The target is a CGNR zinc finger domain-containing protein from Streptomyces.

Target sequence: MDATSSVSSLAAPSTAPPVPRSAWTLIEIANSRELSIRPDLLAAPADAVGLFGELALLPAPGRSDEAALDEVRTFRALLNRLLVDHDDTDAWTALNTLSRQAVLNVDFAPGGTVLTAAPGADRPLTRLVIHLHRTVNDGTWSRIRLCANEECSAAFYDTTRSRTQRWHSYADCGNKSNVAAHRSRTRAARTG

Starting minibinder: MKKFRVRVKLKDGSVVELEATYVHIDDKALNDIVLWDADGYRKPLRIFLRSEIKSIEIEEFEA

Modelled complex:
Amino acid sequence: MDATSSVSSLAAPSTAPPVPRSAWTLIEIANSRELSIRPDLLAAPADAVGLFGELALLPAPGRSDEAALDEVRTFRALLNRLLVDHDDTDAWTALNTLSRQAVLNVDFAPGGTVLTAAPGADRPLTRLVIHLHRTVNDGTWSRIRLCANEECSAAFYDTTRSRTQRWHSYADCGNKSNVAAHRSRTRAARTG
Amino acid sequence: MKKFRVRVKLKDGSVVELEATYVHIDDKALNDIVLWDADGYRKPLRIFLRSEIKSIEIEEFEA
Repeated sequence: MDATSSVSSLAAPSTAPPVPRSAWTLIEIANSRELSIRPDLLAAPADAVGLFGELALLPAPGRSDEAALDEVRTFRALLNRLLVDHDDTDAWTALNTLSRQAVLNVDFAPGGTVLTAAPGADRPLTRLVIHLHRTVNDGTWSRIRLCANEECSAAFYDTTRSRTQRWHSYADCGNKSNVAAHRSRTRAARTG
Repeated sequence: MKKFRVRVKLKDGSVVELEATYVHIDDKALNDIVLWDADGYRKPLRIFLRSEIKSIEIEEFEA
């Protein structure tokens, strides 16, 4: 038995990761768009190759090209629309159209179903569709939210038991928003 | 606390050695290995595609 064949049985963690891998991948893609102080990380293939490598979206020794990048940009745009409004029916319809280009097989196993890329179809879009499928099916999709600070709007994973987290970082965004709201209420009370 | 010393030889000849608190293998859909240091940040420390790996060794140890 080589080390690779027994790794999963040895992977009993001392601590569990706080964000599921698939949700984290979607968050990183959502946040790759231009933000206030961060450029669009998918602006050029050279920039995108680094991100795709870090997220393991490149399936083998291959290179991202402009067509693969355009697919991911389209996925990202739809993902961000859905993070604004999880019930955006038109965005779901467009996402379903896009996901049909990601040719997938369904494998059944005692522990549940698994989506796999069809032979020759393993590319960044396909991997993103698999991540989204996992996130929706395991019930963690609703925990991916946008920061309530409109100047931030970064996607984050809500780890709270009641799914009530509003900001990706309370120190950076939540405190600023609460202070601003307090000042506004205080001014209105003085003038009223 | 239990940790894992992970030594990866990649097909390009490079060797990566990392310590992780959590190791996950996706041997079906994504065919990759994800390493976390849960004490550091709420994100993966490193992800390896299994197709880029020549060999991998994982040793559990008490830190």

All structures and binding outcomes here are model predictions, not measurements.

Q: After D32E, is the binder predicted to attach better than before?

A: Yes, it attaches better in the model. On the binder's third strand, Glu32 keeps the salt bridge that Asp32 makes with target Arg21, and its extra methylene may give the charges an easier reach. Binder Tyr22 also gains packing on target Thr15 and Ala16. This mutant becomes the incumbent.

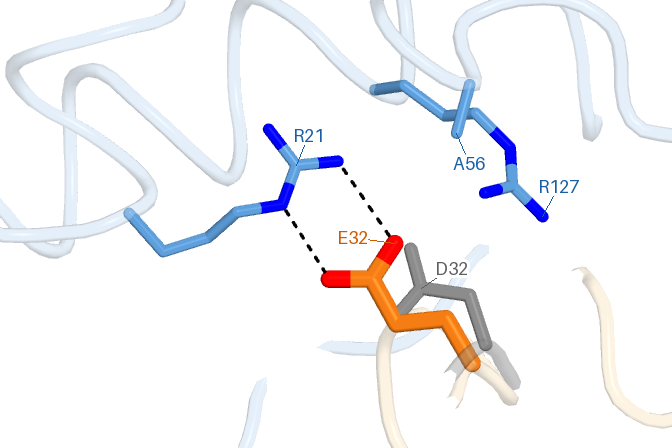
D32E beside target Arg21, Ala56 and Arg127, with the old side chain gray, the new one orange and target residues blue. The close-ups each come from a single predicted structure, whose polar contacts are dashed; the text goes by what most predictions agree on, which may be fewer bonds.

Q: Where does V23F/E32K fall: predicted stronger binder, weaker binder or no change?

A: A much weaker predicted binder, with no reliable placement. The incumbent's Val23, on strand two, rests against target Leu10, where phenylalanine may be too bulky. Lys32 would bring a positive charge to target Arg21. Either could be responsible.

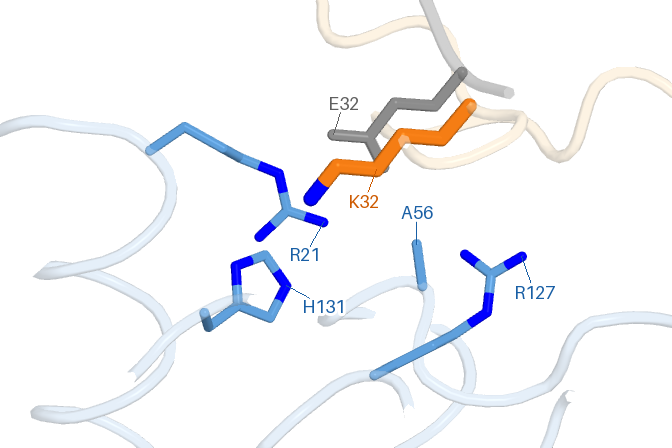
E32K laid onto the incumbent's pose, near target Arg21 and Arg127.

Q: With K43V/I47W, would you expect a stronger or weaker binder?

A: Far weaker, the model says, and it cannot dock the mutant convincingly. Binder Lys43, in a loop, lies against target Trp24, while Ile47 on strand four meets target Arg21, Trp24 and Ala56. Valine may fall short, or tryptophan may crowd the patch.

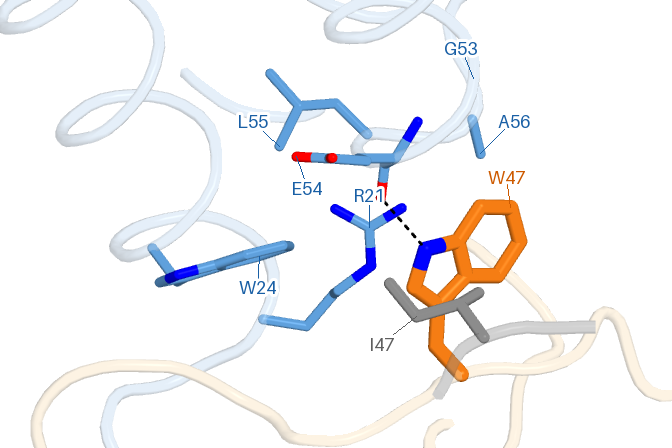
I47W among target Arg21, Trp24, Leu55 and Ala56.

Q: Does L30W/R50Y leave predicted binding better or worse than the incumbent's?

A: Much worse, with no dependable predicted complex. The binder's loop residue Leu30 nestles against target Arg127, Ile130 and Arg134, and its backbone hydrogen-bonds to Arg127. Binder Arg50 only grazes the target's N-terminus, so an oversized Trp30 is the likelier cause, though it is not tested alone.

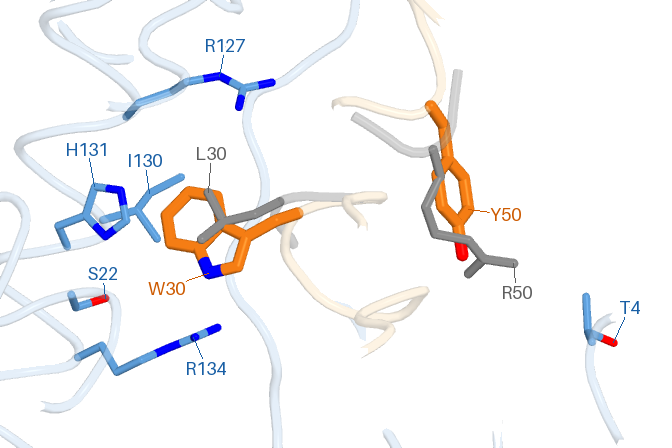
L30W/R50Y with target Thr4, Arg127, Ile130 and Arg134.

Q: Does A29L/L30M make the modelled binder attach better?

A: No, it attaches far less well, and its modelled position becomes uncertain. Binder Ala29 sits just off target Val114, Leu115, Thr116 and Ile130, perhaps without room for leucine. Next door, methionine stays hydrophobic but gives up Leu30's branched shape.

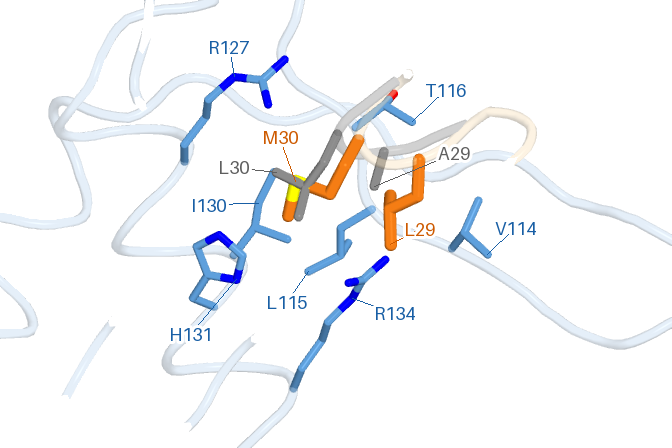
A29L/L30M near target Val114, Thr116, Arg127, Ile130 and Arg134.

Q: Which prediction fits K28I: stronger, weaker or no change?

A: Essentially no predicted change. In the same binder loop, lysine and isoleucine both lean on target Val114, suggesting that either carbon chain serves and the charge adds little. The incumbent keeps Lys28.

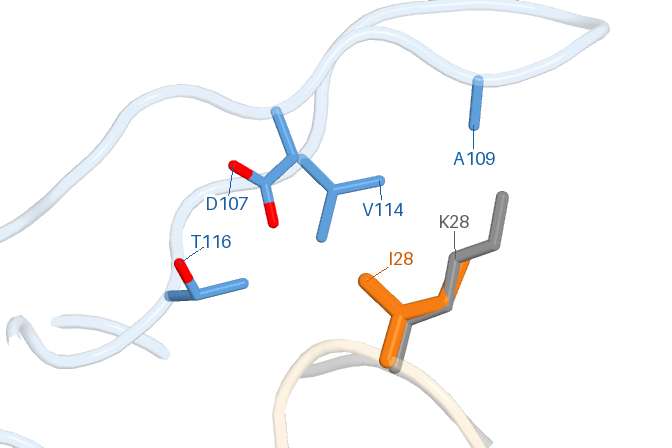
K28I beside target Val114 and Thr116.

Q: If P44Q/L49I is made, is the computed binder stronger or weaker?

A: Far weaker by computation. Binder Pro44 lays its ring on target Trp24, whereas Gln44 merely brushes target Val19. Binder position 49 contacts target Leu58 either way. The binder shifts, and its Asp26 loses a salt bridge to target Arg134. New bridges form, from binder Asp27 to Arg134 and binder Glu32 to target Arg127, but apparently cannot compensate.

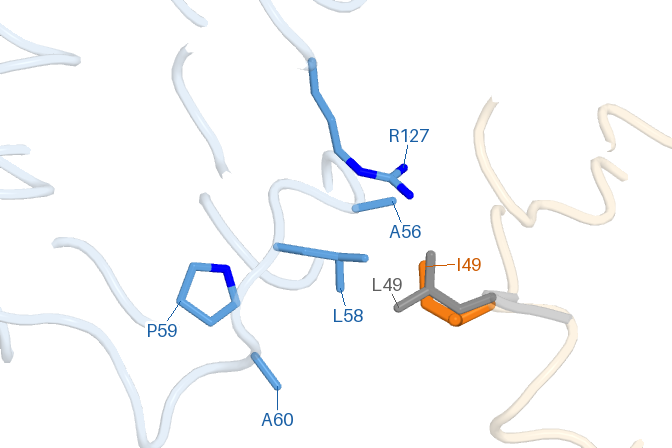
L49I near target Ala56, Leu58 and Pro59.

Q: Is binding predicted to be better or worse with E32Q?

A: Far worse, and the model finds no trustworthy pose. Glutamine is nearly glutamate's size but neutral, so it cannot form the salt bridge with target Arg21. This lone edit strongly suggests that the charge matters.

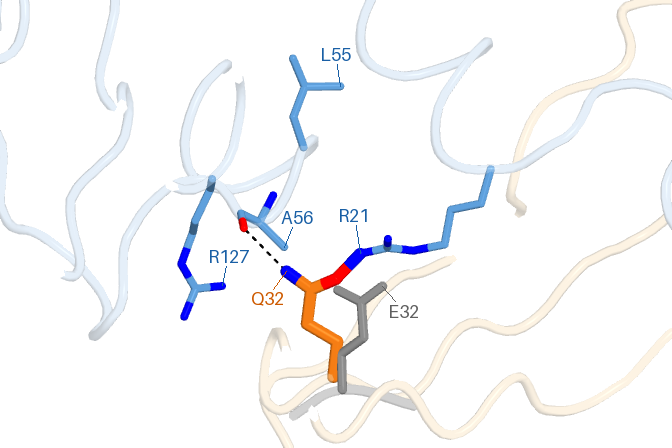
E32Q near target Arg21, Ala56 and Arg127.

Q: After D26W, should we expect the binder to attach better?

A: No, it is predicted to attach less well. Asp26, on the binder's second strand, pairs with target Arg134, while tryptophan finds no lasting contact. Binder Asp27 takes over the bridge, perhaps softening the loss, but binder Ile25 leaves target Val7, and binder Tyr22 leaves target Thr15 and Ala16.

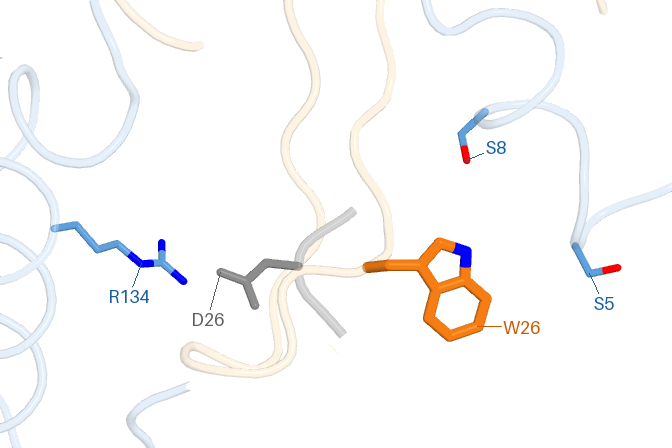
D26W with target Ser5, Ser8 and Arg134.

Q: Does W36M/I47W give a stronger predicted binder, a weaker one or no change?

A: A much weaker one, which the model cannot place with confidence. Binder Trp36, on strand three, covers target Pro17 and Arg21 with a broad ring that methionine lacks. Trp47 again replaces the isoleucine beside target Trp24, making it a suspect, but it always comes with another edit.

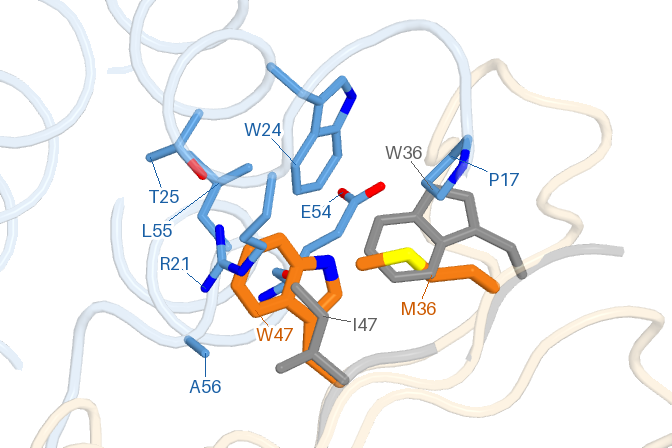
W36M/I47W laid onto the incumbent's pose, near target Pro17, Arg21 and Trp24.

Q: Would you expect A29G/E32V to be stronger or weaker?

A: Far weaker in the prediction, with no settled arrangement. Val32 offers target Arg21 neither a charge nor a side-chain hydrogen bond, which could be enough. Gly29 may also loosen the binder loop beside target Ile130.

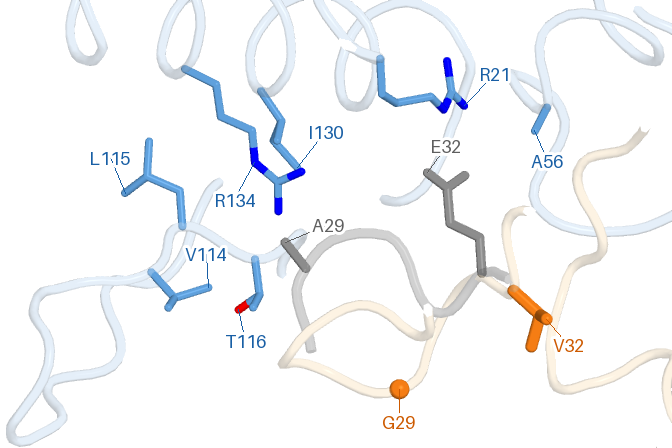
A29G/E32V laid onto the incumbent's pose, near target Arg21, Val114 and Ile130.

Q: Does R50I/I56L leave modelled binding better or worse?

A: Better, according to the model, though the contacts do not explain it. Binder loop residue 50 loses its faint touch on target Met1 and Thr4. On strand five, binder Ile56 packs against target Ala3 and Val7, while Leu56 only skims Met1 and Ala3. Binder Tyr22 and Ile25 lose packing too. Both edits enter the incumbent, with neither singled out for credit.

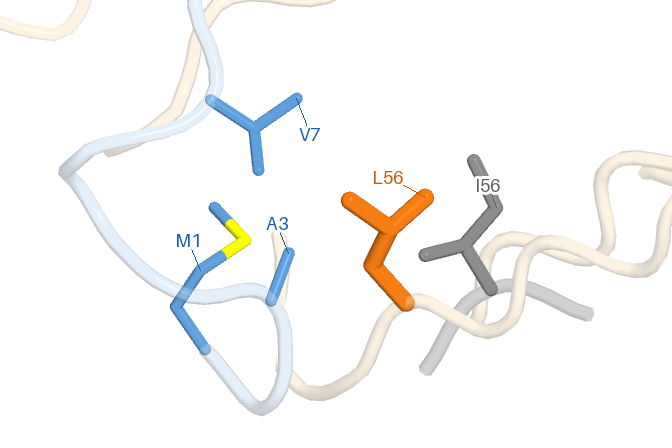
I56L near target Met1, Ala3 and Val7.

Q: With K54A, is the binder predicted to attach better than before?

A: No, predicted binding is about as before. Lys54, on the binder's fifth strand, hardly reaches target Met1, so alanine has little to lose. Binder Tyr22 regains target Thr15 and Ala16 without evident benefit. The incumbent stands.

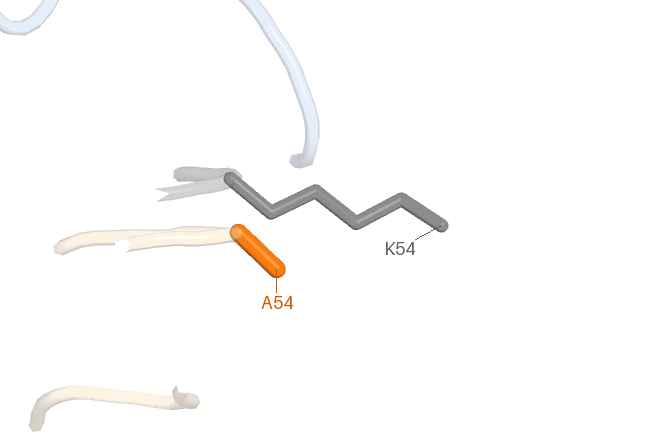
K54A, with no target residue close enough to be drawn.

Q: Which bin takes H24E/K54A: predicted stronger, weaker or no change?

A: A stronger predicted binder. On strand two, binder His24 just reaches target Ser9, while Glu24 lightly touches target Val7, Ser8, Ser9 and Arg21. Ala54 makes no lasting contact and changes little alone, so the gain probably comes from Glu24. Its charge may complement Arg21, although no salt bridge appears. Both edits join the incumbent.

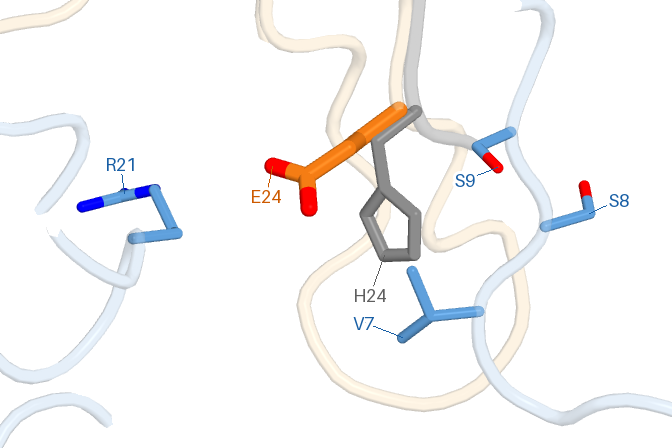
H24E near target Val7, Ser8, Ser9 and Arg21.

Q: If W36I/L49F is made, would the model call the binder stronger or weaker?

A: Far weaker in the model. Binder Ile36 touches target Pro18 in place of Trp36's partners, Pro17 and Arg21, and binder Thr21 loses a backbone hydrogen bond to target Thr15. Binder Phe49 packs on target Ala56, Leu58, Pro59 and Arg127, more extensively than leucine does. Losing the tryptophan ring may outweigh that, though the edits are not separated.

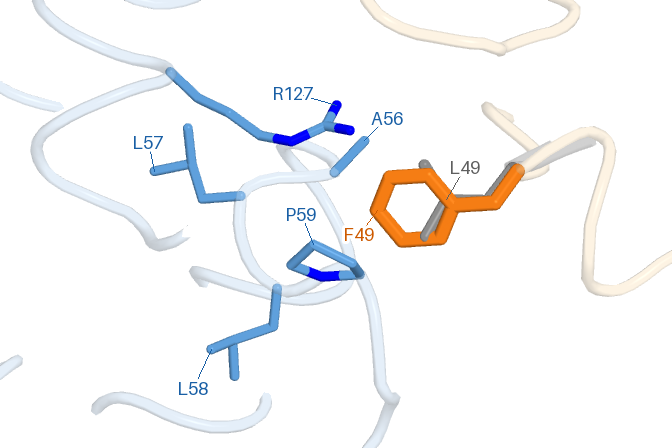
L49F among target Ala56, Leu58, Pro59 and Arg127.

Q: Is E32S/I58V predicted to bind better or worse than the incumbent?

A: Worse, the model predicts. Binder Ser32 trades the salt bridge to target Arg21 for a hydrogen bond, while binder Val58 still meets target Leu10. The pose shifts, and binder Leu30 slips off target Arg134. Lost charge again seems likely to matter, with the hydrogen bond perhaps a partial substitute.

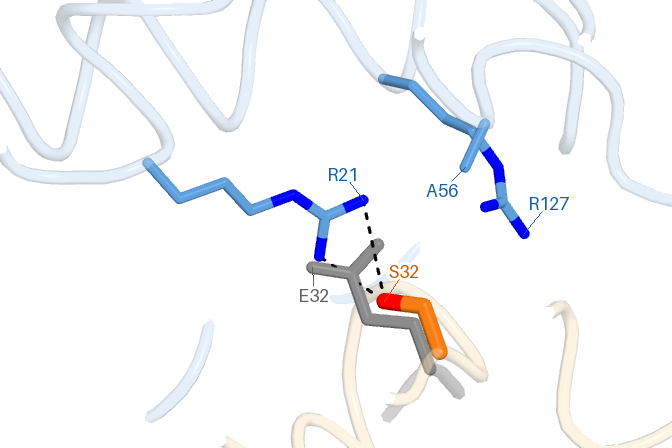
E32S near target Arg21, Ala56 and Arg127.

The best design is therefore H24E/D32E/R50I/K54A/I56L, confidently modelled and predicted to bind far better than the start.

Final sequence: MKKFRVRVKLKDGSVVELEATYVEIDDKALNEIVLWDADGYRKPLRIFLISEIASLEIEEFEA

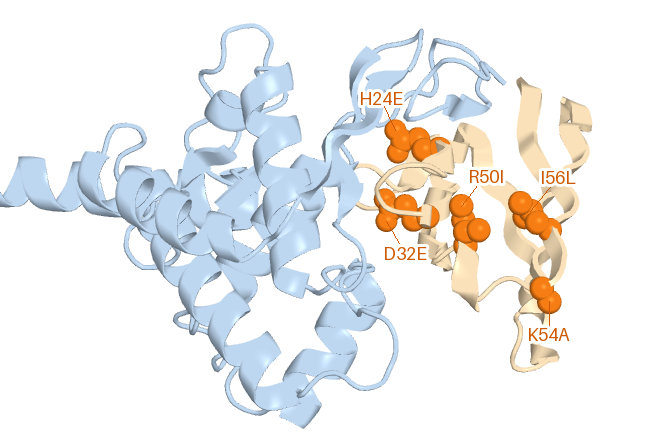
The final complex, target pale blue and binder pale orange, with side chains that differ from the start as orange spheres.

The predictions favor a binder that meets the target's arginines with acids: glutamate at 32 for Arg21, aspartate at 26 for Arg134, and probably glutamate at 24. Binder Val23 and Ile25 pair through their backbones with target Leu10 and Ser8, while binder Phe4 and Ile58 cover Leu10 and binder Tyr22 lies along the target loop leading to Pro17.

They also favor keeping the well-fitted nonpolar contacts: binder Leu30 against target Arg127, Ile130 and Arg134, binder Trp36 over target Pro17 and Arg21, and binder Lys43, Pro44 and Ile47 around target Trp24. The evidence for these comes from paired edits, so their individual weights remain uncertain. Binder positions 28 and 54 tolerate the changes tried. What the predictions argue against is removing the negative charge at 32 or 26, shrinking the ring at 36, and putting bulkier side chains at 23, 29, 30 or 47.